Client: Which surface of the target does this minibinder cover? The target is a DNA repair protein MmcB-related protein from Komagataeibacter, and the binder has 69 residues.

Target sequence: MHRPSAPQLQSAIRTGVSQMCRMHGWAVLHEFVLPDRRRADIMALTPQGDLLCIEIKSGLPDFRADHKWPDYLQWCDQLYFAVNQDFPRHILPKTAGLVIAATRPAAAQAATCMDCAIIRHPQRSPLAAARRRRLTLQFAMQAAERLGRVDMPQVEHAVKTALRVE

Starting binder: PSEAERREAEKRDRDVKELVEELVENIGEFDPDTMRFIIPFLEQLGKMVNAKVRAKANAAIARLEALLQ

Computed backbone of the complex, before any changes:
């Protein structure tokens, strides 16, 4: 099997994790903008109102360079790391959840076919009510904005062009 | 297979073995929907590893199936 590039691997993991989340009945946004202006790789919202932050790590250098992952803990009820099957899992914090993405043998020529499963749930740290309300509203606002782009792309493009000084 | 391919396969065997062991340690924490997603996941991992590690994955599958019944 050919090894995908780091961006290809991250994209494949993101697709697989998103599918896993949707099969659990969770709403998913990629690159979710947090109140501190940082972006979570995936934010999922469960039917019970829990906010799950899922951070994708494509390799050891990616994790070692990320000194800021603890900052996500204040913005979610549960934090997961999502990695492929040959990631050195022992370096990941044990209080975080773990999702493993694995390539199917039957689709060996396509790195975009990953099966994902949660193999460890994190220690739950419930958000305070005010922060939950803020994040749930932000989830709804970002989802609605993105839906507007899909539904009316010509109008969105024209508005962006009219408002921008290129 | 090349020396690099053999080394990669041995690493995969070790990594999957450890993954199955960790999953089994957590087996009591899974809800039924999570268990249903884990079973096909373990089936695919088992295809990628030696017979000994595959037997561990199959044992974990059997435990999950028993819990779902």
């Amino acid at each position: 099997m050919h090894r995908p590039s780091a961006p290809q691997l991250q994209s494949a993991i993101r697709t697989g994790v998103s599918q896993m989340c949707r099969m659990h009945g969770w709403a998913v946004l990629h690159e979710f903008v947090l109140p501190d202006r940082r972006r979570a790789d995936i934010m999922a919202l469960t039917p019970q109102g829990d906010l799950l932050c899922i951070e994708i790590k494509s390799g050891l250098p990616d994790f070692r360079a990320d000194h800021k992952w603890p900052d996500y803990l204040q913005w979610c009820d549960q934090l997961y790391f999502a990695v492929n099957q040959d990631f050195p899992r022992h370096i990941l914090p044990k209080t975080a959840g773990l999702v493993i993405a694995a390539t199917r043998p039957a689709a060996a020529q396509a790195a975009t076919c990953m099966d994902c499963a949660i193999i460890r749930h994190p220690q739950r740290s419930p958000l305070a009510a005010a922060r939950r309300r803020r994040l749930t509203l932000q989830f709804a606002m970002q989802a609605a904005e993105r839906l507007g782009r899909v539904d009316m792309p010509q109008v969105e493009h024209a508005v962006k062009t009219a408002l921008r000084v290129e | 297979p090349s020396e690099a391919e053999r080394r990669e396969a041995e690493k995969r065997d070790r990594d999957v073995k450890e993954l199955v062991e960790e999953l089994v340690e957590n087996i009591g924490e899974f809800d039924p929907d999570t268990m249903r997603f884990i079973i096909p996941f373990l089936e695919q991992l088992g295809k990628m590893v030696n017979a000994k590690v595959r037997a561990k994955a199959n044992a974990a599958i059997a435990r999950l199936e028993a819990l779902l019944q």

Consultant: It covers a largely hydrophobic patch of strands around the target's I100, A117 and I119, bordered by H24 and the charged D86, R89 and R120. The binder's first helix brings L19 and L23 against I119, while E22 pairs with both arginines and N26 hydrogen-bonds to the I119 backbone. Its second helix supplies F37, F41 and M48, and the loop between them supplies F30. All structures and outcomes here are computed, not measured.

Client: What does F37Q do in the binder's second helix?

Consultant: It scores far above the start and becomes the working design. F37 rests against the target's M23 and H24. Q37 stays against H24 and adds hydrogen bonds to that histidine and to the backbone of the target's M20. This helical edge apparently suits an amide, which can satisfy polar groups that a phenyl ring only covers.

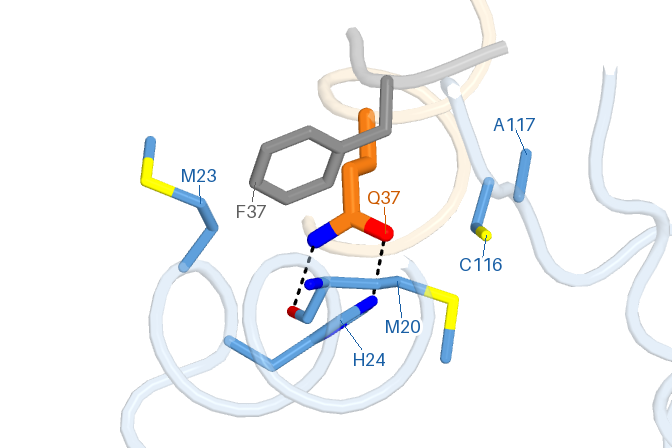
F37Q is shown near the target's M20, M23 and H24, with the old side chain gray, the new one orange and target residues blue. Here and below, any dashes link polar atoms that lie close in one sampled model; the text follows the consensus of the predictions, so the two can differ.

Client: With Q37 in place, how does D15L+I38V fare?

Consultant: The modelled interaction gets much weaker. In the first helix, L15 removes a negative charge close to the target's D86 and lies against D86, F87 and P88. In the second, I38 grazes the target's A117 and I118, whereas V38 makes no lasting contact. The binder's L19 and E22 also lose their packing against I119. That may outweigh the relief of repulsion, but neither swap can be blamed alone.

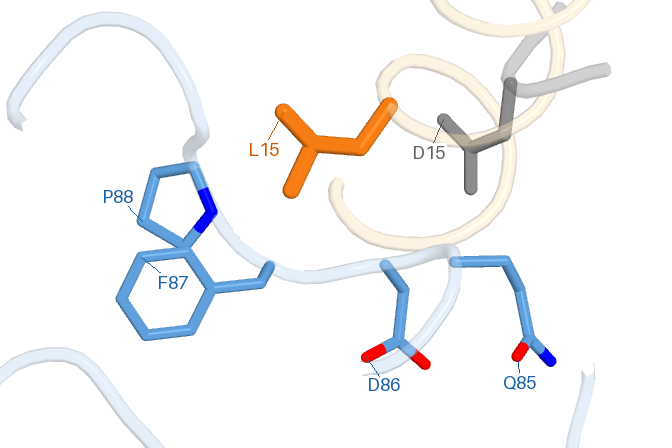
D15L is shown beside the target's Q85, D86, F87 and P88.

Client: What about T34S, early in the second helix?

Consultant: This mutant is a far poorer predicted binder. T34 lightly touches the target's H24, I118 and H121, and serine keeps only the touch on H121. Salt bridges rearrange elsewhere, with the binder's E22 losing the target's R120. Threonine's methyl group may help seat the helix, though such light contacts hardly explain so large a drop.

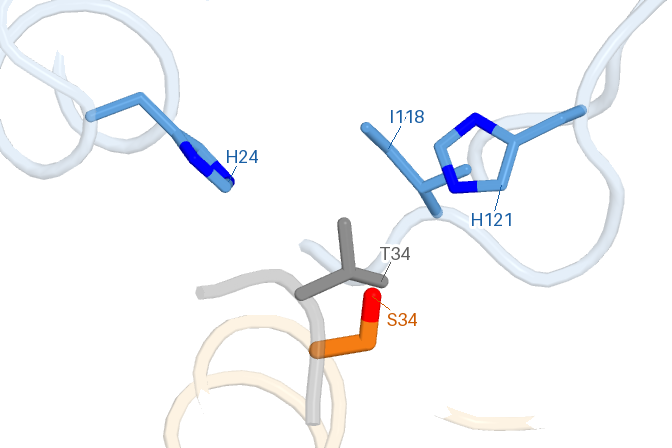
T34S appears with the target's H24, I118 and H121.

Client: And a larger residue there, T34Y?

Consultant: It scores far below the working design. Y34 presses against the target's H24 and I118 and hydrogen-bonds to the I118 backbone, while the binder's K11 loses its salt bridge to D86 and N26 comes away from R120. Since both smaller and larger residues do badly, fit probably matters more here than added contact.

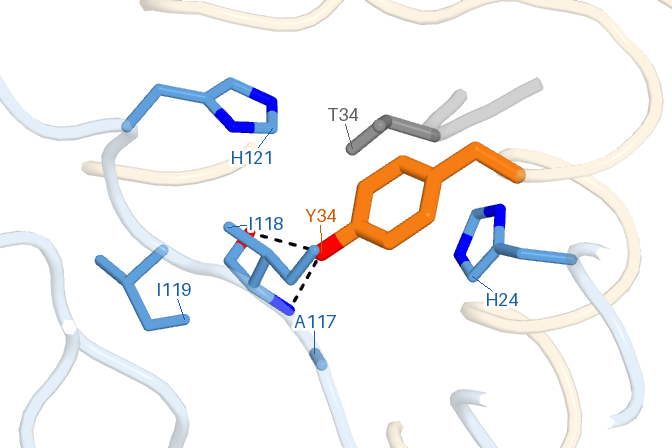
T34Y is drawn among the target's H24, I118 and H121.

Client: How does K11R+D33A compare?

Consultant: It is expected to reduce affinity. In the working design, K11 on the first helix forms a salt bridge with the target's D86. R11 instead sits near the target's R3, trading an attraction for a likely repulsion. Binder position 33, in the second helix, only brushes H24 either way. The charge change is a plausible cause, but the pair does not isolate it.

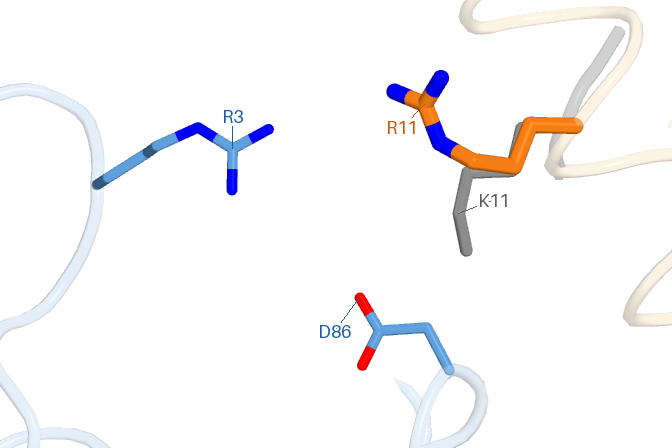
K11R is shown with the target's R3 and D86.

Client: What happens with F30Y in the loop?

Consultant: It is predicted to be very harmful. Both rings lie against the target's I119, and tyrosine adds a hydrogen bond to its backbone. However, the binder's N26 loses its own bond to that backbone and its contact with R120, and D31 loses a hydrogen bond to the target's H121. The new hydroxyl seems to displace an existing partner.

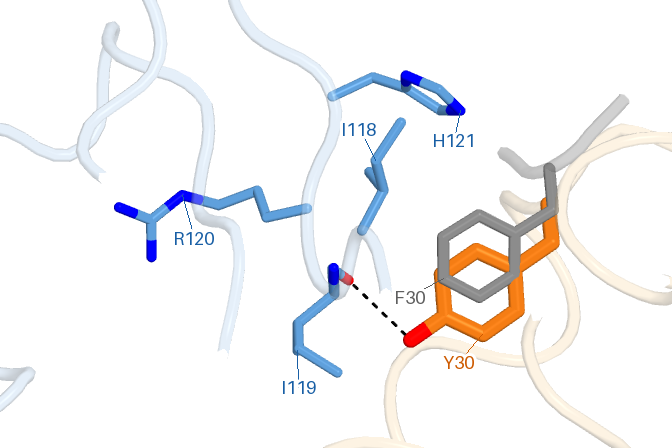
F30Y is shown along the target's I118, I119, R120 and H121.

Client: Suppose each helix takes an aromatic swap, L23F+I38F?

Consultant: The mutant scores far below the working design. L23 normally sits against the target's I119, and I38 skims A117 and I118. With both phenylalanines, the binder cannot be placed reliably, so there are no new contacts to interpret. Crowding over the strand or within the binder is possible, but unproven.

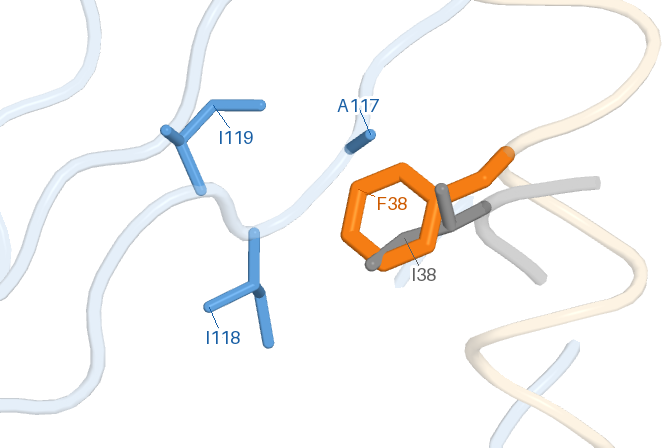
I38F is drawn with the target's A117, I118 and I119.

Client: E22D keeps the charge in the first helix. What is the prediction?

Consultant: A much weaker modelled interaction. E22 bridges to the target's R89 and R120 and leans on I119, while D22 retains only R89. The binder's N26 also loses its hold on I119 and R120. Aspartate is one methylene shorter, so it probably lacks the reach to serve both arginines.

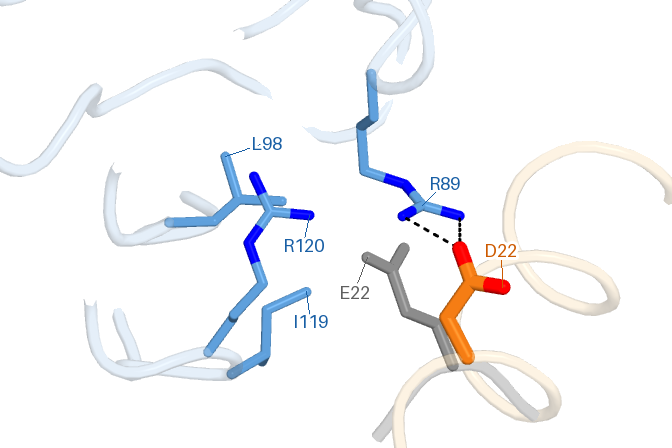
E22D appears beside the target's R89, I119 and R120.

Client: And L19Y, a turn earlier on that helix?

Consultant: That is a poorer predicted binder. Y19 keeps leucine's contacts with the target's I100 and I119, extends to Q85 and R89, and hydrogen-bonds to the Q85 backbone. The binder's E18 also gains a salt bridge with R89. These gains do not explain the decline, although fitting a bulky ring here may carry a cost.

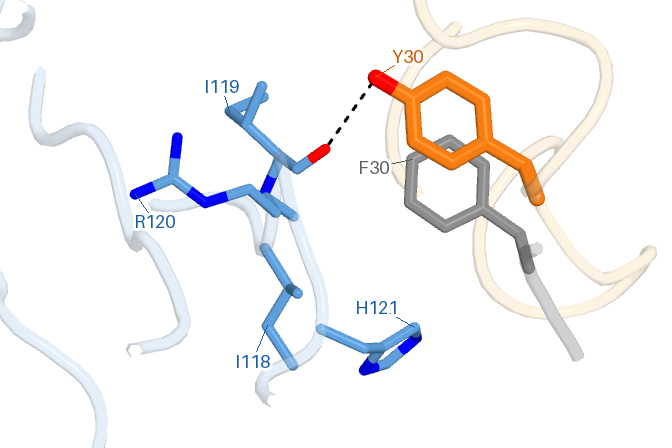
F30Y is drawn near the target's I119, R120 and H121.

Client: Before going further, how does the paired mutant F30Y+M48E compare with the working design?

Consultant: It is expected to reduce affinity sharply. Y30 again bonds to the target's I119 backbone, and the binder's N26 and D31 again lose their hydrogen bonds. In the second helix, M48 contacts the target's T103 and P105, while E48 keeps only P105. F30Y alone is already very harmful in the predictions, so the effect of M48E remains unclear. Like L19Y, this pair is not carried forward.

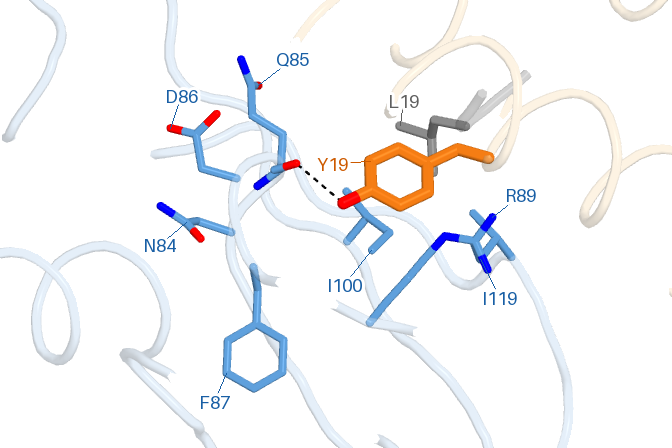
L19Y is shown among the target's Q85, R89, I100 and I119.

Client: What does N26V do, toward the end of the first helix?

Consultant: It is predicted to be very harmful. N26 hydrogen-bonds to the target's I119 backbone and rests against R120. With valine, the binder's position on the target becomes uncertain. A valine side chain cannot make that bond, which suggests that asparagine helps align the binder along the strand.

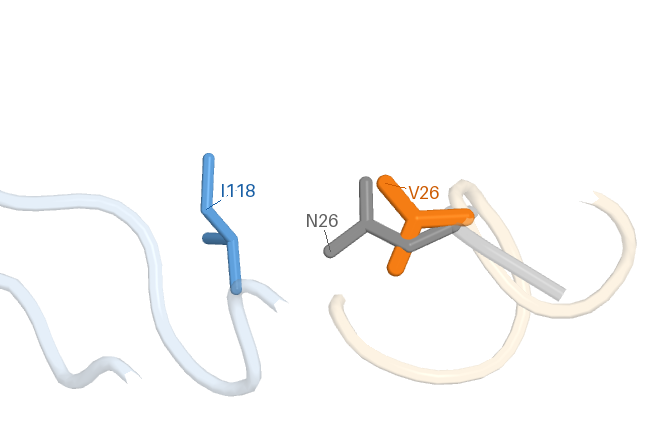
N26V is shown near the target's I118, with the old binder laid onto the new pose.

Client: How about L19I+L23I, both in the first helix?

Consultant: The modelled interaction gets stronger, and both swaps join F37Q in the working design. Binder position 19 shifts from the target's I100 and I119 to Q85, while position 23 stays on I119. The binder's D15 is no longer close to the like-charged D86, though K11 loses its salt bridge there. Isoleucine keeps leucine's size and hydrophobicity but branches nearer the backbone, which may seat the helix better. Neither swap can take the credit alone.

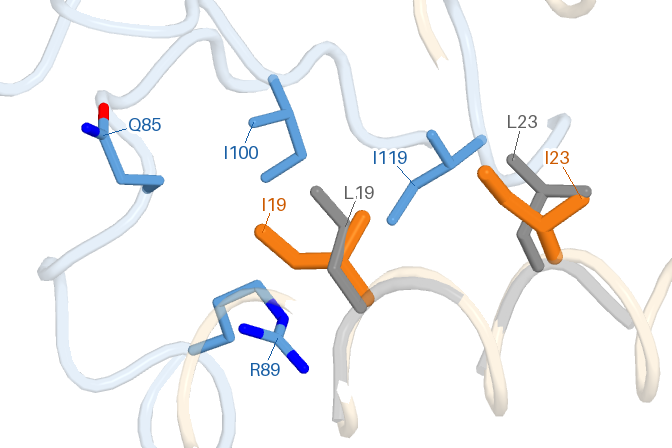
L19I+L23I is drawn with the target's Q85, R89, I100 and I119.

Client: On this background, what does F30Y do?

Consultant: It scores far below the new working design. Tyrosine keeps the ring contact with the target's I119 and adds the backbone bond. This time the binder's N26 keeps its bond, but D31 loses the one to the target's H121, which T34 takes up, and Q37 loses the one to H24. Displacing N26 therefore cannot be the whole explanation. More generally, the hydroxyl appears to disturb the surrounding hydrogen bonds.

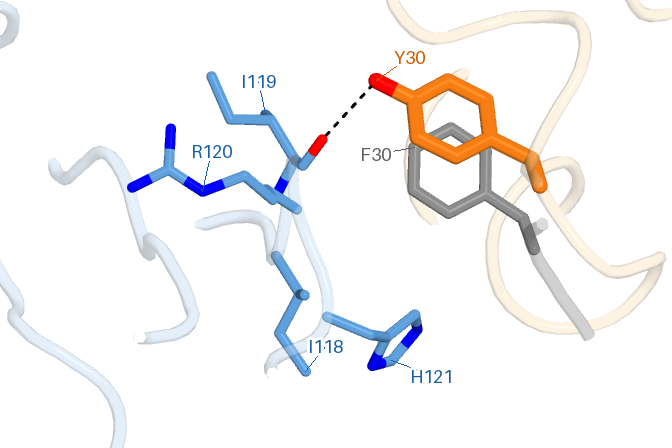
F30Y appears alongside the target's I118, I119, R120 and H121.

Client: And N26A?

Consultant: Alanine gives a far poorer predicted binder. The hydrogen bond to the target's I119 backbone gives way to a faint touch. Alanine generally favors helices, so its poor showing alongside valine points to the missing amide as the likely cause.

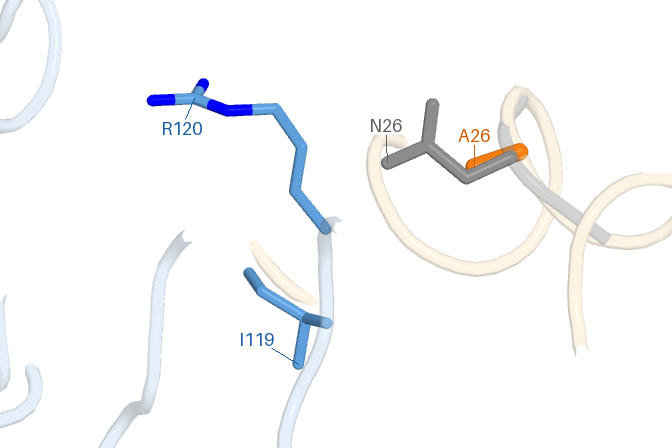
N26A is shown next to the target's I119 and R120.

Client: What comes of T34L+I38L in the second helix?

Consultant: The pair is predicted to be harmful. T34 now rests on the target's I118, and L34 contacts both I118 and H121, while the binder's D31 loses its bond to H121. L38, like I38, only skims the strand. Leucine at 34 may intrude on the histidine's surroundings, but the two swaps cannot be separated.

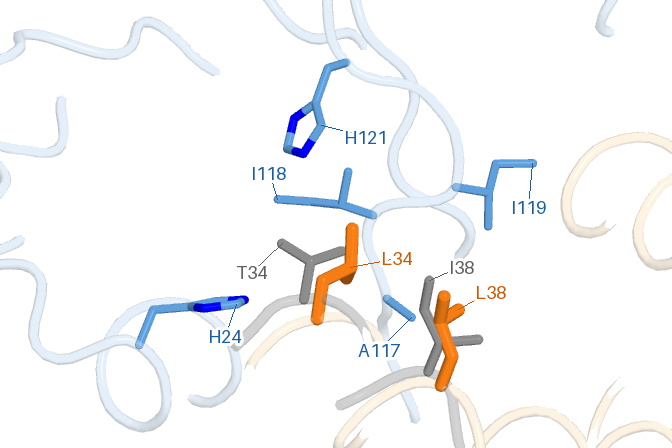
T34L+I38L is drawn with the target's H24, A117, I118, I119 and H121.

Client: How does F41L fare, farther along that helix?

Consultant: It is expected to enhance affinity, and it enters the working design. F41 covers the target's I100, D115, C116 and A117, and L41 exchanges C116 for A102. The binder's K11 and R12 gain a backbone hydrogen bond and a salt bridge, respectively, with the target's D86, although D31 loses its bond to H121. A smaller hydrophobic side chain may let both helices settle more comfortably.

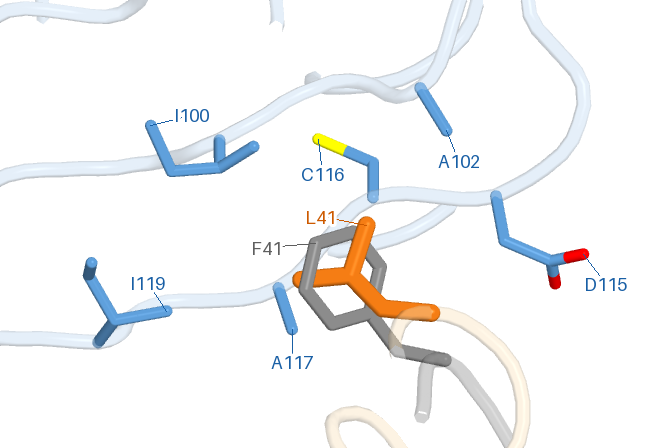
F41L is shown against the target's I100, A102, D115, C116 and A117.

Client: What about E29Q, at the end of the first helix?

Consultant: It is predicted to be harmless, with no clear gain, so the working design keeps E29. Either side chain only grazes the target's H121, which suggests that this charge matters little.

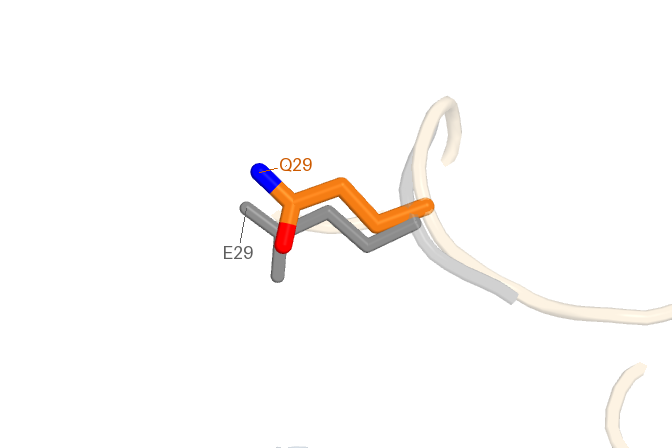
E29Q is shown with no target residue close enough to be drawn.

Client: Which design comes out best overall?

Consultant: The one carrying L19I+L23I+F37Q+F41L. It scores far above the start, and its interface is predicted with confidence.

Its sequence: PSEAERREAEKRDRDVKEIVEEIVENIGEFDPDTMRQIIPLLEQLGKMVNAKVRAKANAAIARLEALLQ

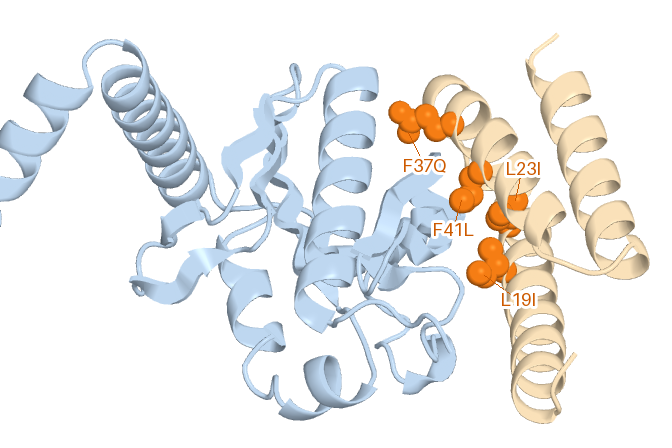
The whole final complex is shown with the target pale blue, the binder pale orange and the side chains that differ from the start as orange spheres.

Client: So what does this target want from a binder?

Consultant: The predictions favor medium-sized aliphatic side chains over the strands: the binder's I19 against the target's Q85, R89 and I100, I23 on I119, and L41 across I100, A102 and A117. In the binder's loop, they favor phenylalanine at 30 against I119.

Around that core, they favor well-placed polar groups. The binder's N26 bonds to the target's I119 backbone, Q37 bonds to H24 and the M20 backbone, and E22 is long enough to reach both R89 and R120. Threonine remains the preferred residue at binder position 34, beside the target's I118.

They argue against shortening E22, removing the amide at 26, or placing tyrosine at 19, 30 or 34. Each of those tyrosines gains a hydrogen bond yet gives a poorer predicted binder, so any new contact has to be weighed against what it may disturb.